# Shaping a nanobody against a GCN5 N-acetyltransferase

Our target is a bacterial GCN5 N-acetyltransferase: MALTIHQGYLPGCIGRIVELHARYYRESTGFGLPFESKVARELAAFCDAFDGERDGLWLALRDGRIEVSIAIDGSRAGQDGAHLRWFITSDQLRGTGVGTALLTAARNGAPR

Our starting binder is a 112-residue nanobody: EVQLVESGGGLVQAGGSLRLSCVASGIISSNGQMAWYRQPPGNERDWVATIHGEITLYADSVKGRFTVSRDNAKNTLYLQMNSLEPEDTATYYCWDFSTDIWGQGTLVTVSS

Structure prediction before any mutation:
Amino acid sequence: MALTIHQGYLPGCIGRIVELHARYYRESTGFGLPFESKVARELAAFCDAFDGERDGLWLALRDGRIEVSIAIDGSRAGQDGAHLRWFITSDQLRGTGVGTALLTAARNGAPR
Amino acid sequence: EVQLVESGGGLVQAGGSLRLSCVASGIISSNGQMAWYRQPPGNERDWVATIHGEITLYADSVKGRFTVSRDNAKNTLYLQMNSLEPEDTATYYCWDFSTDIWGQGTLVTVSS
């Protein structure tokens, strides 16, 4: 089982992360289309405005497919501090090992 | 509309314990991401702990001392804080990803 951690944007990551959120939250009333749209819009804006001095994005891939993401959004760091966002895991990679590895990568590569 | 209300803050001696609660009034995702942040006096808001489904993540400064948990029947997120240190002094905030709502905060003061 090959897991790879990738730092930063990969083509298709915006769509995949949105899909993972939509699948995870699909059971709740009010968390369908309006929620998916909000995630898509905000994640795209985060990626468009990405600043490597304050922001970070980390992806875990299995068999070439993104299955875990985590991000540090520093866009409001002067007022609200850095924000841990876009954290999502597919069911098959649940467990503390992968999340912890991504968090470690995030802390080593992100501004404080 | 959704509101988050934190409680359980107060003054405690170093080495002591507190349990914070965050009660949601309104609909939030039962397995969605929720988190605790804290803002020390005169400083930025810092990430403390995240719960997302069964996954929990902790900032290094609190790992082993703090435990995040949730009780979906009571619509409540908890933060158990043990072995408190003066550096834990802060206003603690609850955040819900699915609604993007923050609570108003509860003050924790740890005296030496």

The nanobody's CDR1 and CDR3 loops meet an aromatic patch around target Y25. CDR2 covers target F87, and the framework rests against target H83, L84 and L103. Numbering runs sequentially along each chain, not by an antibody scheme.

Nothing here is measured; every structure and outcome is computed. Each mutant is made from the best binder so far, our working design, and its swaps carry forward only if it beats that design.

## 1. I to D at position 55

Binding-wise, this mutant is predicted to be improved. The CDR2 aspartate still touches target F87 and adds a hydrogen bond to the backbone of target G95. A polar group probably suits that loop backbone better than a hydrocarbon does. We keep D55.

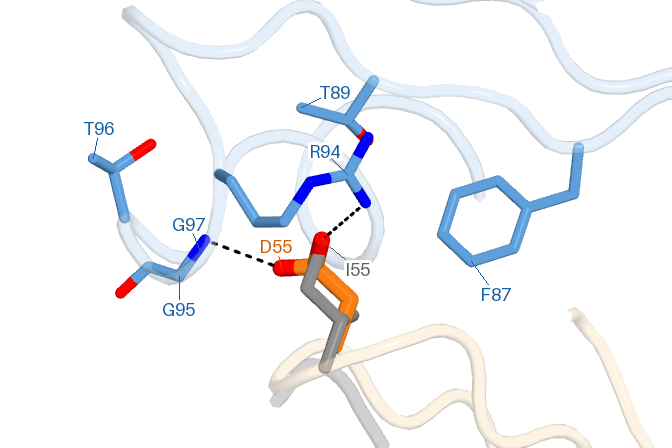
I to D at position 55 near target F87 and G95, with the old side chain gray, the new orange and target residues blue. Each close-up shows one of several predicted models, with close polar atoms joined by dashes; the text counts only contacts that most of the models share.

## 2. D to V at position 55, T to K at position 99

The thing to know about this pair is that it greatly weakens the predicted interaction. Valine cannot make the hydrogen bond to target G95, while lysine preserves threonine's contact with target F31. The lost bond is a plausible cause, though the swaps aren't separated.

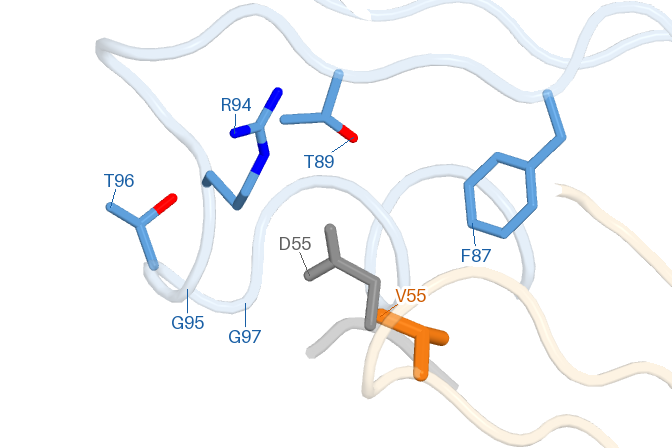
D to V at position 55, beside target F87 and G95.

## 3. G to Y at position 32, L to S at position 57

For this mutant, the predicted strength of binding shrinks sharply. No reliable complex emerges, so we have only the old contacts. Tyrosine might crowd target Y24 and Y25, which glycine just grazes, or serine might fail to replace leucine against target F87, G99 and L103.

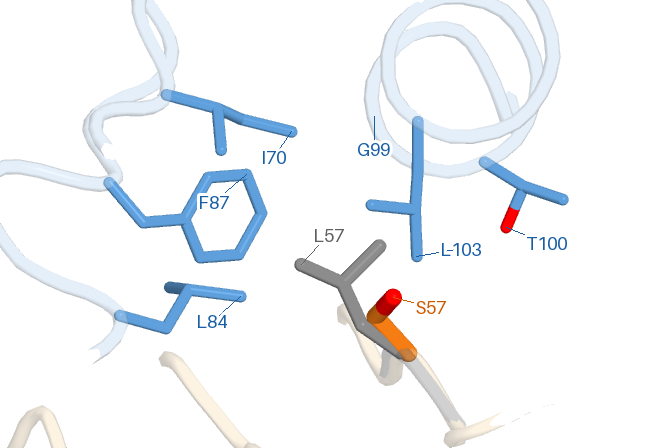
L to S at position 57, overlaid on the earlier pose near target F87, G99 and L103.

## 4. A to E at position 59

Binding-wise, this mutant is essentially unchanged in the prediction. Glutamate could in principle pair with target R107, but like alanine it only brushes that residue. We stay with alanine.

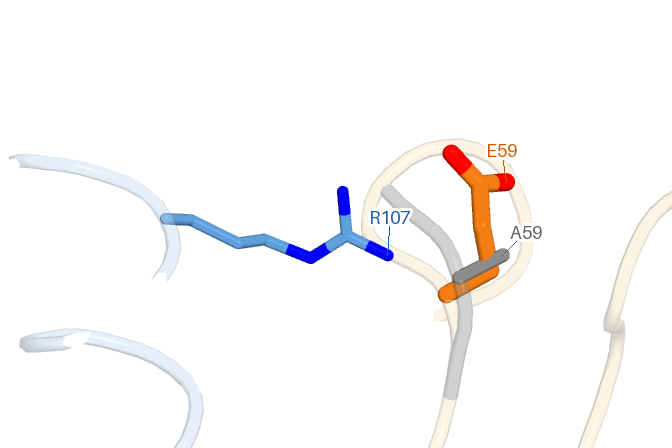
A to E at position 59, with target R107.

## 5. S to R at position 29, D to A at position 100

These swaps severely weaken the modelled interaction. Beforehand, binder S29 touches target Y25 and hydrogen bonds to target S28, while binder D100 hardly reaches target K38. Arginine may be too large here, but the mutant cannot be placed reliably enough to tell.

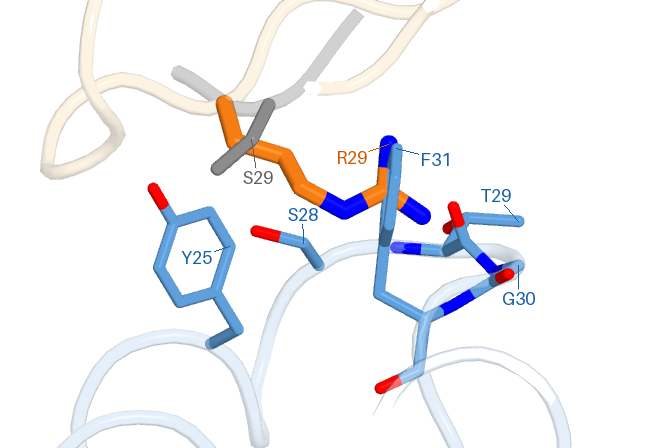
S to R at position 29, overlaid on the earlier pose near target Y25, S28 and F31.

## 6. F to V at position 97, S to P at position 98

For this CDR3 mutant, the predicted strength of binding grows. Valine gives up phenylalanine's contacts with target H21, Y25, F35 and W86. Proline, however, keeps serine's contacts with target Y25 and F31 and also reaches F35. Its nonpolar ring may suit these aromatics while stiffening the loop. Both swaps join the working design.

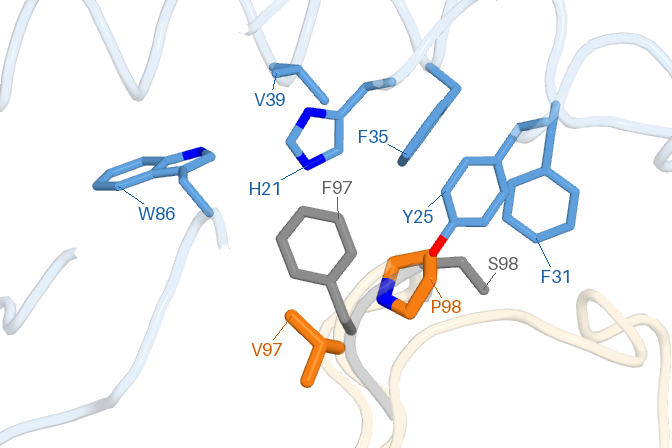
F to V at position 97 and S to P at position 98, among target Y25, F31, F35 and W86.

## 7. E to D at position 54, L to V at position 57

Binding-wise, this mutant is predicted to be badly impaired. Both side chains get shorter. Position 54 loses its faint touch on target R94 and G95. Position 57 trades target L84, F87, G99 and T100 for L103 alone, suggesting that valine underfills this largely nonpolar surface.

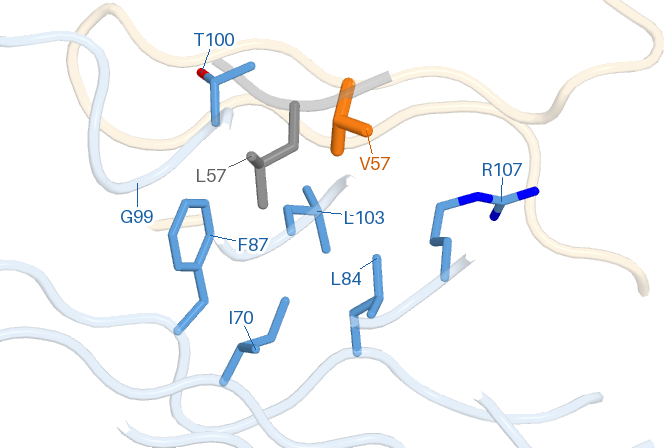
L to V at position 57, with target L84, F87, G99, T100 and L103.

## 8. D to I at position 55

The thing to know about this reversal is that it weakens the predicted interaction. Isoleucine holds on to target F87 but loses the R94 contact and the G95 hydrogen bond. That supports our reading that this target loop prefers a polar partner.

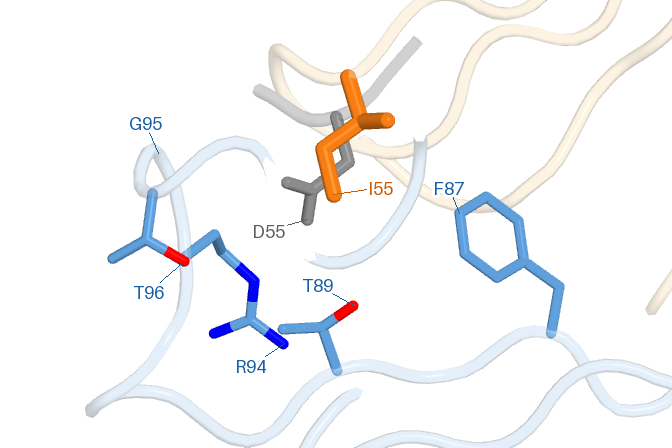
D to I at position 55, beside target F87, R94 and G95.

## 9. H to Y at position 52

For this mutant, the computed strength of binding shrinks. Histidine hydrogen bonds to target Y25 and the F87 backbone. Tyrosine instead reaches target I88 and T89, bonding to the T89 backbone. Binder D55 and L57 both lose contacts, so the larger ring may unsettle the rest of CDR2.

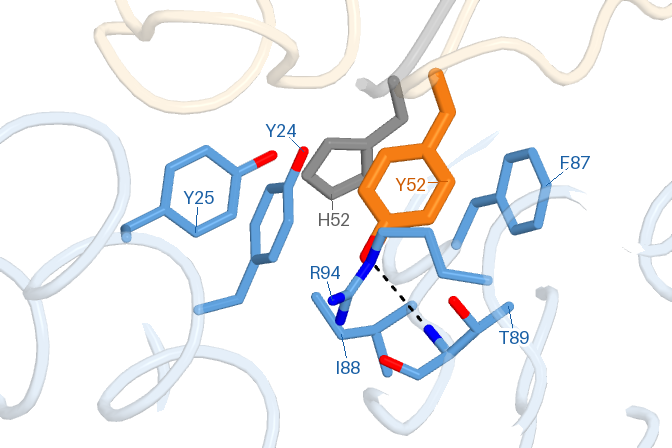
H to Y at position 52, near target Y24, Y25, F87 and T89.

## 10. Q to W at position 33, L to Q at position 57

Binding-wise, we expect this mutant to be heavily impaired. It has no dependable bound arrangement. Tryptophan adds bulk where the binder's backbone bonds to target Y25, and glutamine brings a polar group where leucine meets target L84 and F87. Either could be responsible.

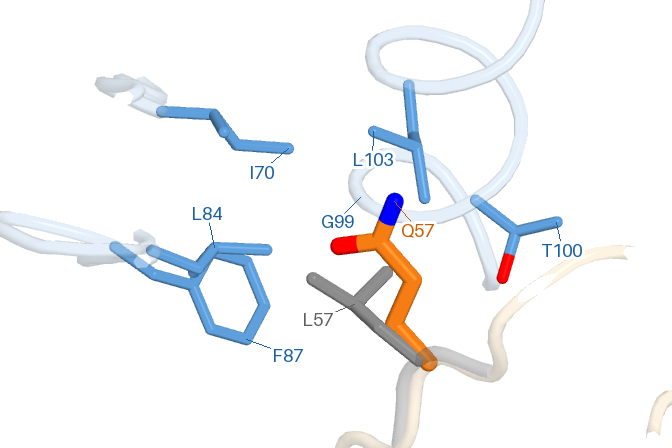
L to Q at position 57, overlaid on the earlier pose near target L84 and F87.

## 11. H to I at position 52, D to V at position 55

This pair greatly weakens the computed interaction. Both new side chains still touch target F87, but the old hydrogen bonds to target Y25, F87 and G95 disappear. Binder L57 also slips away from target L84 and G99, suggesting a wider loosening of CDR2.

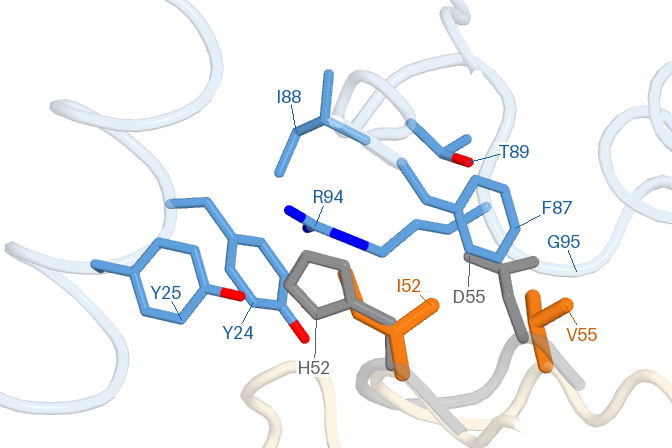
H to I at position 52 and D to V at position 55, with target Y25, F87 and G95.

## 12. L to I at position 57, W to L at position 95

For this mutant, the predicted strength of binding falls steeply. Isoleucine changes the branching of a side chain facing target L84 and F87, and leucine replaces a broad ring lying against target H83. With no trustworthy pose, we cannot say which matters.

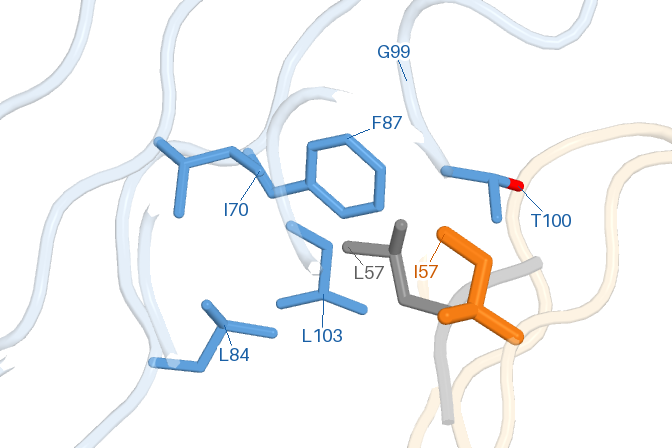
L to I at position 57, near target L84, F87 and L103.

## 13. H to W at position 52, D to W at position 55

Binding-wise, this mutant is modelled as severely impaired. Binder W52 reaches target I88 and T89, and W55 reaches target G99. Yet the hydrogen bond to target G95 goes, as do backbone bonds from binder G53 and T56. Two large rings may distort the loop despite their added contacts.

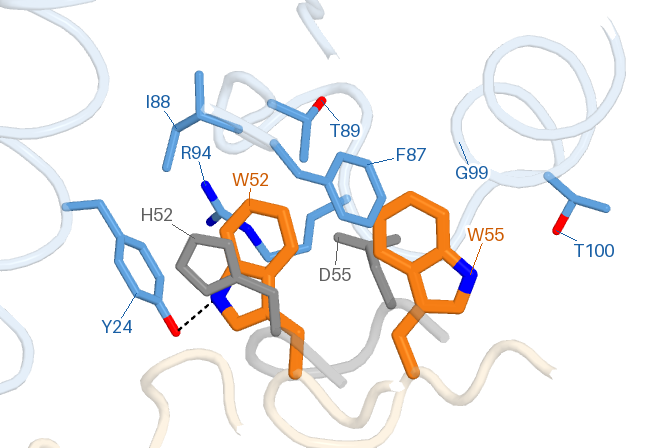
H to W at position 52 and D to W at position 55, with target Y24, F87, T89 and G99.

## 14. S to M at position 29

The thing to know about this swap is that it weakens the predicted interaction. Serine nestles against target Y25 and F31 and bonds to target S28, whereas methionine finds no lasting contact. A compact residue seems to fit this part of CDR1 better.

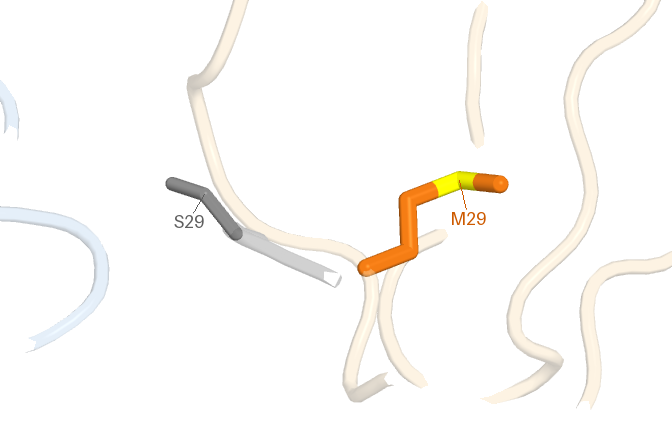
S to M at position 29, with the old binder overlaid on the new pose and no target residue close enough to draw.

## 15. T to S at position 50

For this mutant, the predicted strength of binding shrinks dramatically. Threonine rests on target F87, while serine merely grazes target L84. Binder H52 also loses its bond to target Y25. The difference is a single methyl group, which probably helps seat CDR2 on F87.

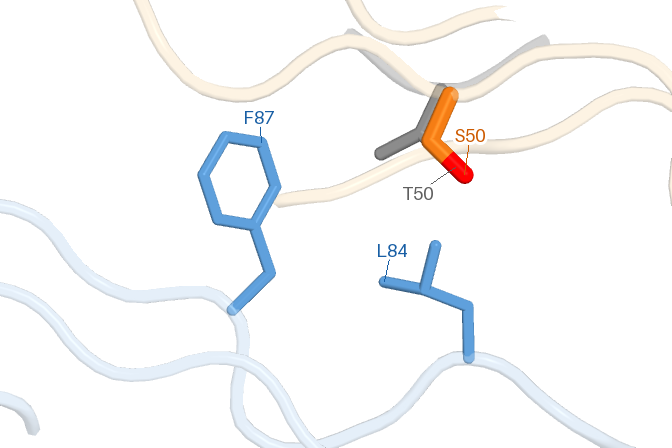
T to S at position 50, beside target L84 and F87.

## 16. D to I at position 55, P to S at position 98

Binding-wise, this mutant is predicted to be greatly impaired. Isoleucine again loses the bond to target G95. Serine hydrogen bonds to target Y25 but gives up proline's packing against Y25 and F35. The drop exceeds that of the isoleucine swap alone, suggesting that binder P98 contributes in its own right.

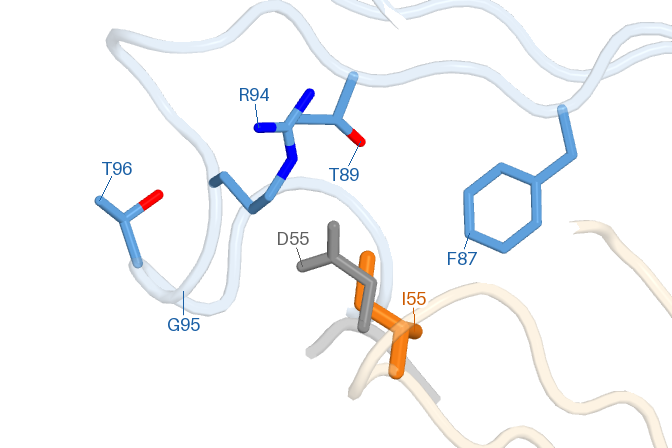
D to I at position 55, near target F87, R94 and G95.

## 17. S to P at position 29, H to L at position 52

This pair strengthens the predicted interaction. Proline stays against target Y25 and F31, and leucine meets target Y24, F87 and I88. The old side chains' hydrogen bonds go, while binder Q33 gains one to the target L84 backbone. Well-fitted nonpolar packing may make up for the losses, though neither swap is tested alone. We keep both.

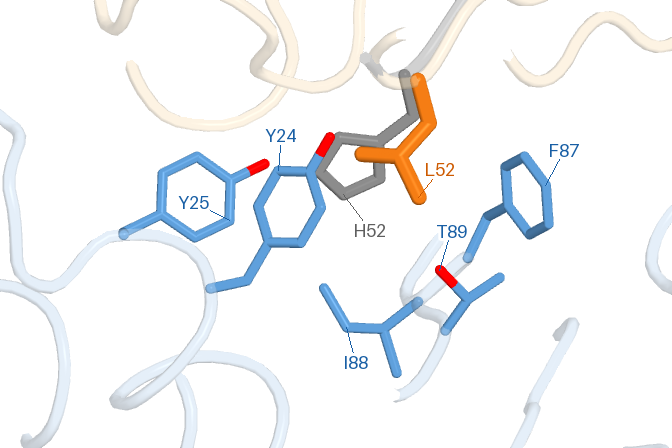
H to L at position 52, among target Y24, F87 and I88.

## What this target wants

The working design is now our overall best: EVQLVESGGGLVQAGGSLRLSCVASGIIPSNGQMAWYRQPPGNERDWVATILGEDTLYADSVKGRFTVSRDNAKNTLYLQMNSLEPEDTATYYCWDVPTDIWGQGTLVTVSS

It carries P29, L52, D55, V97 and P98, has a confidently modelled interface, and is predicted to bind far better than the starting nanobody.

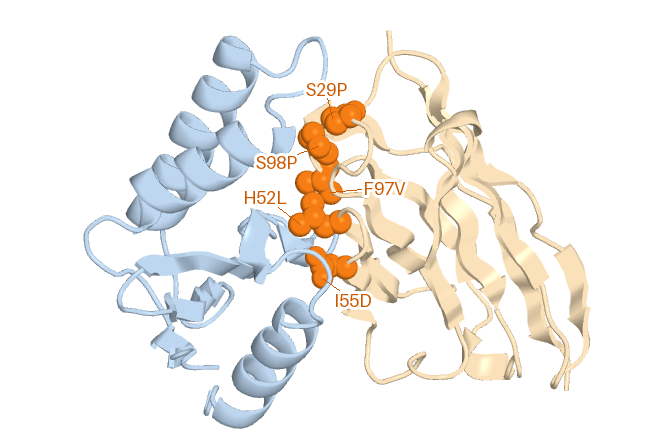
The final complex, with the target pale blue, the binder pale orange and the changed side chains as orange spheres.

The predictions favor a CDR2 closely fitted around target F87. The clearest evidence is for threonine at binder position 50 and for aspartate at 55, which bonds to the target G95 backbone. Leucines at 52 and 57 complete the fit, although their support comes from paired swaps.

Against target Y25, F31 and F35, the predictions favor compact residues, with prolines at binder positions 29 and 98. Binder Y37, W47, W95 and W102 cover target H83, L84 and L103, and binder D60 forms a salt bridge with target R107.

The predictions argue against long side chains at binder position 29, large aromatics at 52, hydrophobic residues at 55, trimming T50 and replacing L57.